Q: The target is the HTH APSES-type domain of transcription factor SWI6 from Pyricularia oryzae: IYTAVYSNVEVYEFEVNGVAVMKRIGDSKLNATQILKVAGVEKGKRTKILEKEIQTGEHEKVQGGYGKYQGTWIKYERALEVCRQYGVEELLRPLLEYNRNPDGSVSQ

The starting binder is an antibody Fv: VH: QVQLVQSGAEVKKPGASVKVSCKASGYTFTDSSTNWMRQAPGQGLEWMGWIDSGNGMKTYADKFQGRVTFTLDTSISTAYMELSRLRSDDTAVYYCARTAKLNEEWIIDYWGQGTLVTVSS VL: DVVMTQSPLSLPVTLGQPASISCRSSQSLKDDDGDNFLHWYLQKPGQSPQLLIYLASNRASGVPDRFSGSGSGTDFTLKISRVEAEDVGVYYCMQNLHEQPTFGQGTKLEIK

Where do they meet?

A: Around the target's Gln63 to Tyr66 loop and beside its helical residues Lys37, Lys43 and Arg46. All structures and outcomes here are computed predictions, untested by experiment. Numbering is sequential along each chain. Binder residues are marked VH or VL, and unmarked residues are the target's.

Q: The first trial changes VL glutamate 99, which rests against Tyr66, to proline. Gain, loss or neutral?

A: Neutral, as predicted, so the start remains the baseline. Proline touches Tyr6 and Tyr66, but VH Lys101 loses its salt bridge to Glu51, perhaps cancelling any benefit.

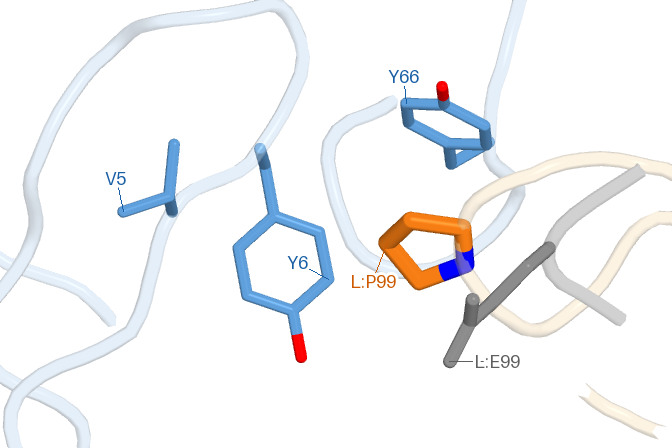
VL glutamate 99 to proline, with the old side chain gray, the new one orange, and target Val5, Tyr6 and Tyr66 blue. These views use one predicted model apiece and draw its polar contacts as dashes; the description keeps to bonds found in a majority of the models.

Q: Is binding better with VH aspartate 52 to glutamate and VH tryptophan 106 to tyrosine? The aspartate grazes Lys61 through Gln63, and the tryptophan lies against Gln63.

A: Yes, predicted binding improves, and both join the baseline. Tyrosine keeps the Gln63 contact, while glutamate hydrogen-bonds to that residue. Its longer reach may be the reason, though neither mutation is tested alone.

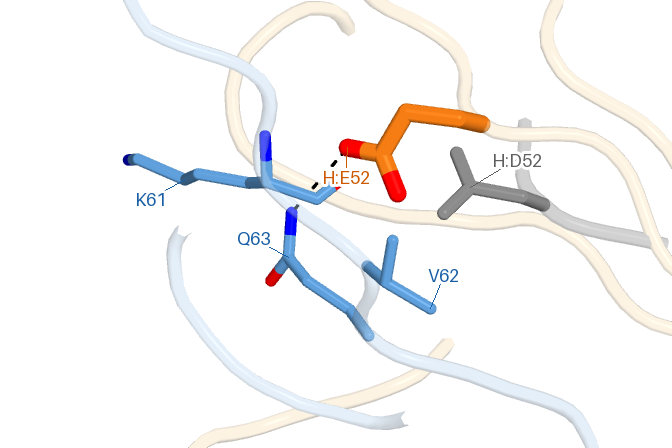
VH aspartate 52 to glutamate, beside target Lys61, Val62 and Gln63.

Q: What would you expect from VH serine 33 to alanine, VH threonine 99 to serine, VH glutamate 104 to glycine and VL lysine 30 to leucine? The first two touch Gln63, the glutamate meets Lys43 and Thr47, and the lysine has no steady partner.

A: Expect roughly unchanged binding, so the baseline stays. Alanine still touches Gln63, serine bonds to its backbone, and leucine finds no partner. Glycine gives up a hydrogen bond to Thr47, so gains and losses may balance.

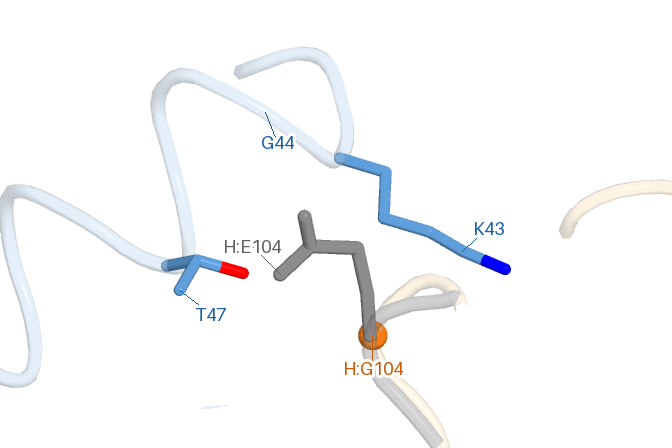
VH glutamate 104 to glycine, beside target Lys43, Gly44 and Thr47.

Q: Can I order VH threonine 99 to serine with VL phenylalanine 37 to tryptophan without losing binding? The threonine touches Gln63, and the phenylalanine makes no lasting contact.

A: Yes, predicted binding holds steady, though neither is kept. Tryptophan reaches Gly67 and Gln70 while serine only skims Gln63 and Gly64. The added packing apparently counts for little here.

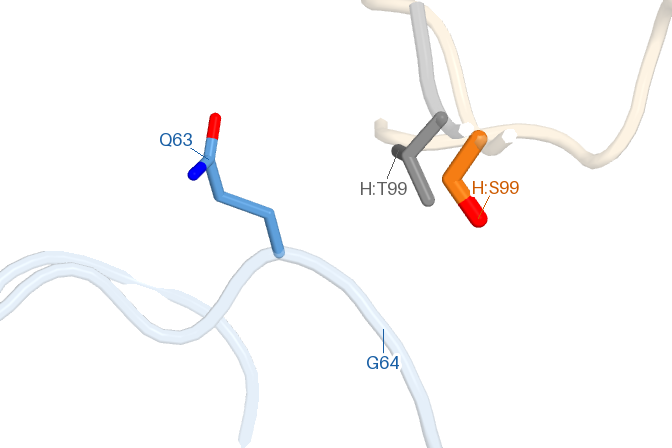
VH threonine 99 to serine, beside target Gln63 and Gly64.

Q: Say whether VH serine 32 to threonine with VL histidine 98 to tryptophan raises binding. The serine grazes Gln63, and the histidine leans on Tyr66.

A: It doesn't; modelled binding is flat and the baseline stands. Threonine stays peripheral, and tryptophan adds a Lys68 contact that seems to contribute little.

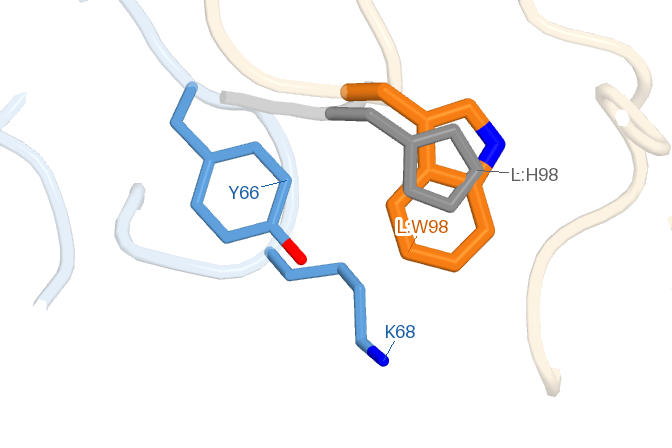
VL histidine 98 to tryptophan, beside target Tyr66 and Lys68.

Q: Suppose I introduce VH aspartate 31 to glutamine, VH threonine 59 to serine, VH tyrosine 106 to valine and VL proline 101 to asparagine. The aspartate and tyrosine contact Gln63, the threonine Ser7 and Asn8, and the proline Gly65. What happens?

A: Predicted binding decreases slightly, so none is kept. Glutamine gains a bond to Lys61 and valine reaches Gln70, but serine loses the bond to Ser7's backbone and asparagine hardly meets Gly65. The losses may narrowly prevail.

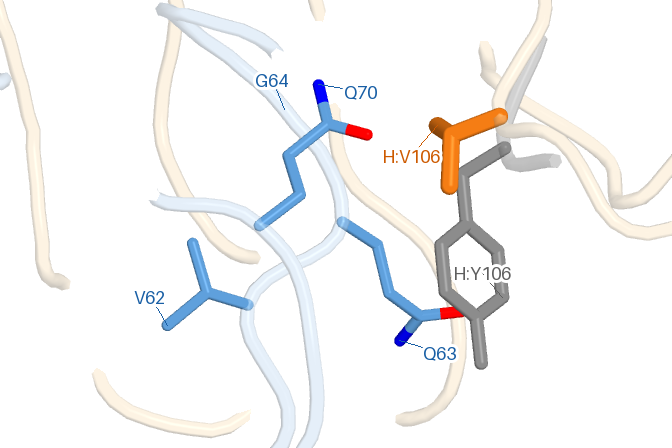
VH tyrosine 106 to valine, beside target Val62, Gln63, Gly64 and Gln70.

Q: How about VH threonine 99 to serine alone, where it touches Gln63: gain, loss or neutral?

A: Neutral in the prediction, leaving the baseline unchanged. Serine only brushes Gln63, suggesting that threonine's methyl group is dispensable.

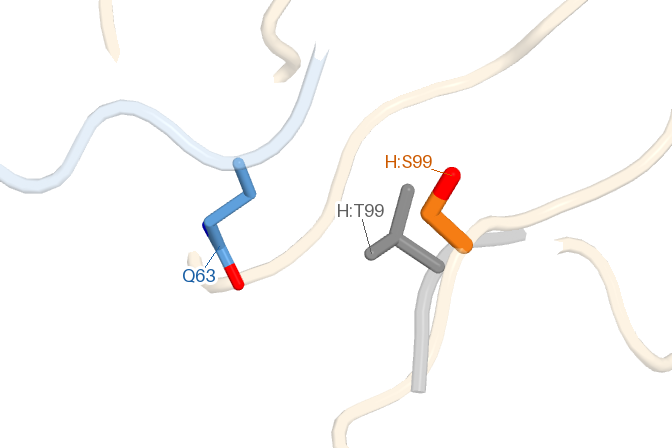
VH threonine 99 to serine, beside target Gln63.

Q: Does it bind better with VH asparagine 55 to lysine and VL histidine 98 to tyrosine? The asparagine skims Glu60 and Lys61, and the histidine rests on Tyr66.

A: No, computed binding is worse, and both are dropped. Lysine bonds to His59's backbone, while tyrosine scarcely reaches Tyr66 or Lys68. VH Asp31 and VH Glu52 also lose their bonds to Gln63, a plausible cause.

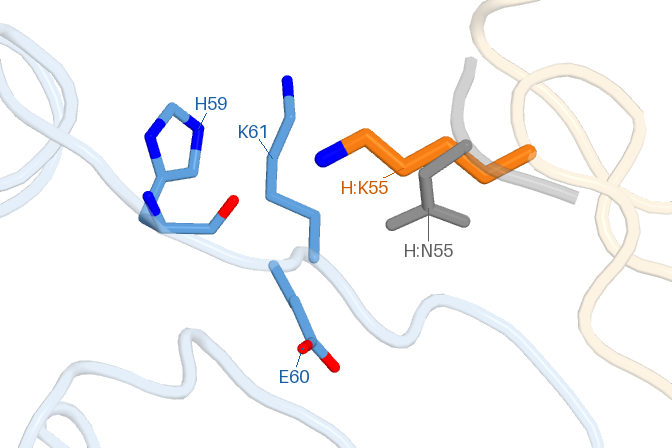
VH asparagine 55 to lysine, beside target His59, Glu60 and Lys61.

Q: What should I expect from VH glutamate 52 to alanine, VH asparagine 103 to aspartate, VL aspartate 32 to leucine and VL leucine 97 to glutamine? Respectively, the originals bond to Gln63, bond through the backbone to Lys43, pair with Lys37, and graze Tyr66 through Lys68.

A: Expect far weaker binding, so the baseline stays. The binder cannot be placed reliably, leaving no new contacts to read. Removing the acidic partners of Gln63 and Lys37 may be responsible, but no single mutation can be blamed.

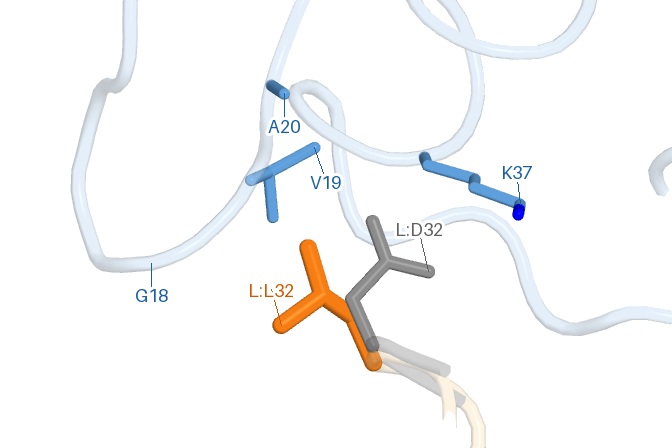
VL aspartate 32 to leucine, beside target Gly18, Val19, Ala20 and Lys37.

Q: Can I safely order VH glutamate 52 to tryptophan with VH lysine 101 to glutamine? The glutamate bonds to Gln63, and the lysine pairs with Glu51.

A: No, binding is predicted to drop, and neither is kept. Tryptophan lies along Glu60 to Val62 without the Gln63 bond, and glutamine has no stable partner. Either lost polar contact could matter.

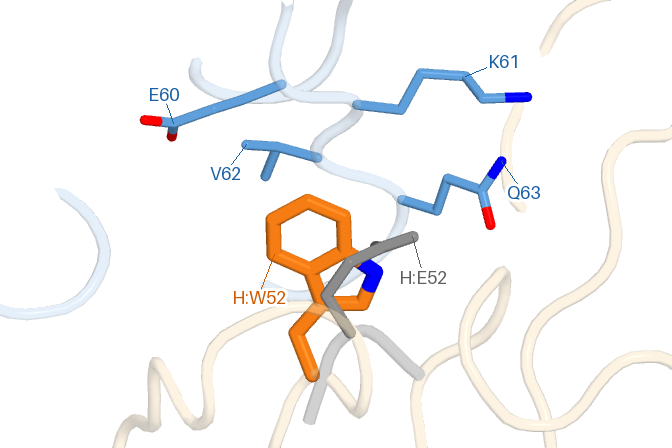
VH glutamate 52 to tryptophan, beside target Glu60 through Gln63.

Q: Say whether VH lysine 101 to asparagine with VH glutamate 104 to tyrosine raises binding. The lysine pairs with Glu51, and the glutamate contacts Lys43 and Thr47.

A: It doesn't; predicted binding is flat and the baseline holds. Asparagine loses the salt bridge, while tyrosine covers Lys43, Gly44 and Thr47. Unless tyrosine compensates, that bridge seems expendable, which points toward VH position 52 in the previous trial.

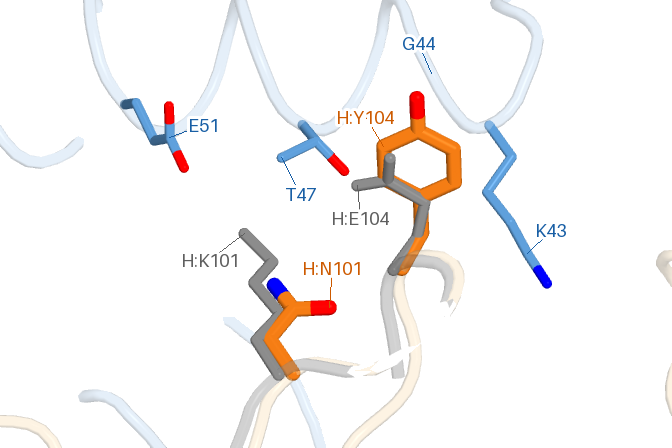
VH glutamate 104 to tyrosine and VH lysine 101 to asparagine, beside target Lys43, Gly44, Thr47 and Glu51.

Q: What happens with VH threonine 34 to isoleucine, VH methionine 57 to proline, VL phenylalanine 37 to tryptophan and VL glutamate 99 to proline? The methionine touches Val62 and Tyr69, the glutamate now only grazes Tyr66, and the others lack steady contacts.

A: Predicted binding increases, and all four enter the baseline. VH Pro57 meets Glu60, VL Trp37 meets Gly67 and Gln70, and VL Pro99 meets Tyr66, while VH Ile34 has no partner. VH Glu52 gains contact with Val62 and a bond to Gly64's backbone. The target loop may fit more snugly, but the credit belongs to the combination.

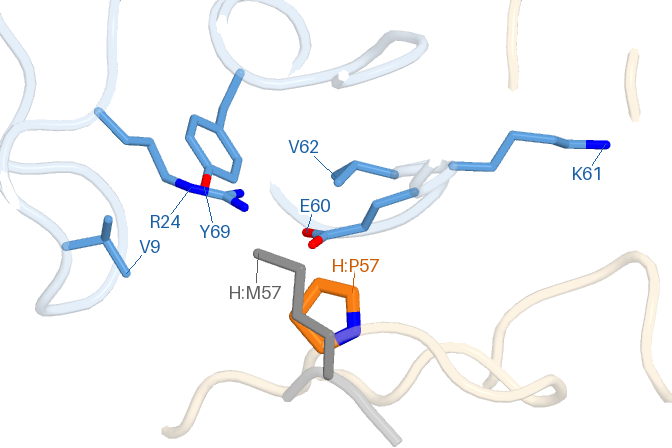
VH methionine 57 to proline, with target residues including Glu60, Val62 and Tyr69.

Q: And reverting VL proline 99 to glutamate, where the proline sits against Tyr66: gain, loss or neutral?

A: A predicted gain, and the new baseline. Glutamate's backbone hydrogen-bonds to Tyr66, and the backbone of VH Tyr106 bonds to Gln70. Restoring the amide hydrogen that proline lacks may help, but the two residues tie in the first trial, so any advantage seems to depend on the surrounding mutations.

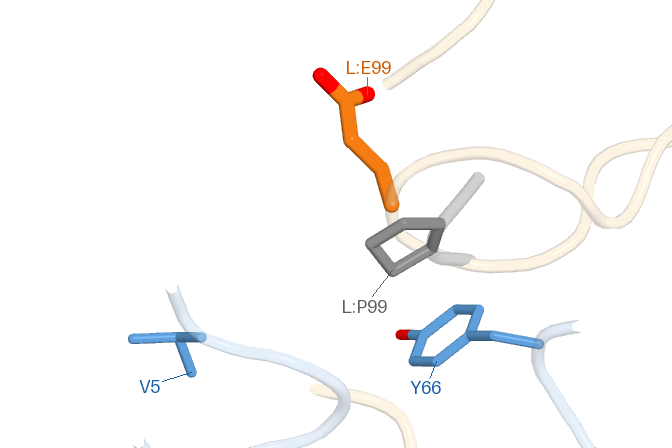
VL proline 99 to glutamate, beside target Val5 and Tyr66.

Q: Is binding better with VL aspartate 33 to tyrosine? The aspartate forms salt bridges with Lys37 and Arg46.

A: No, it is predicted to be far worse, and the baseline stays. Tyrosine touches Val19 and Lys37 and bonds to the latter's backbone, but a neutral ring probably cannot replace the charge pairing. VH bonds to Gln63 and Gly64 are also lost.

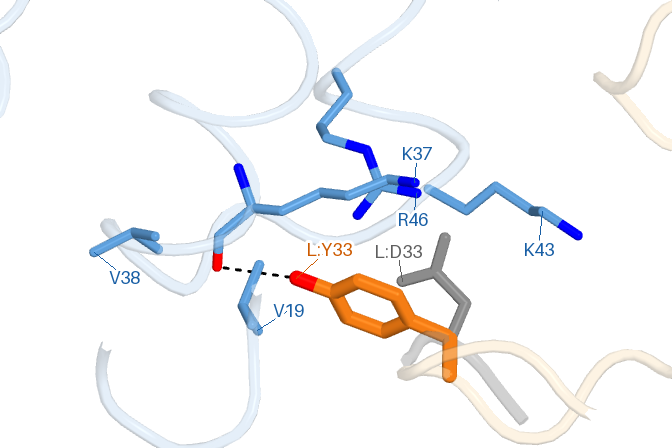
VL aspartate 33 to tyrosine, with target residues including Val19, Lys37 and Arg46.

Q: Which design comes out best overall?

A: This one: VH: QVQLVQSGAEVKKPGASVKVSCKASGYTFTDSSINWMRQAPGQGLEWMGWIESGNGPKTYADKFQGRVTFTLDTSISTAYMELSRLRSDDTAVYYCARTAKLNEEYIIDYWGQGTLVTVSS VL: DVVMTQSPLSLPVTLGQPASISCRSSQSLKDDDGDNWLHWYLQKPGQSPQLLIYLASNRASGVPDRFSGSGSGTDFTLKISRVEAEDVGVYYCMQNLHEQPTFGQGTKLEIK

It carries VH Ile34, VH Glu52, VH Pro57, VH Tyr106 and VL Trp37. Its predicted binding is far better than the start's, with moderate confidence in the interface.

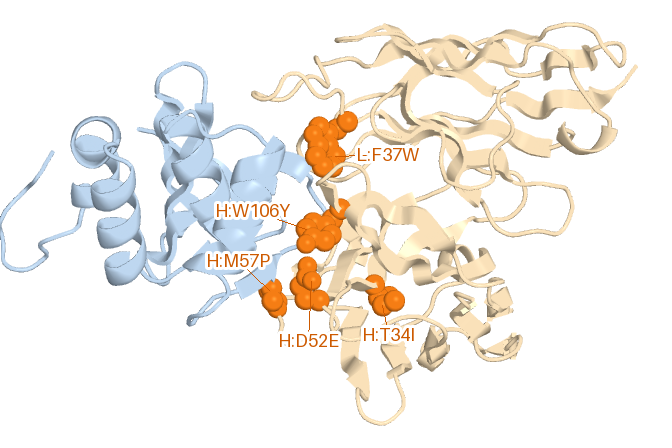
The final complex, with the target pale blue, the binder pale orange and side chains that differ from the start as orange spheres.

Q: What does this target want from a binder?

A: The predictions favor acidic side chains facing its basic patch: VL Asp33 for Lys37 and Arg46, and VL Asp35 and VH Glu105 for Lys43. Along the Gln63 loop, they favor hydrogen bonds from VH Glu52 and the backbone of VL Glu99, surrounded by aromatic packing from VH Trp50, VH Tyr106 and VL Trp37. VH positions 99 and 104 appear tolerant. Avoid trading the charge of VL Asp33 for an aromatic ring, and be wary of alanine or tryptophan at VH position 52, although those appear only alongside other mutations.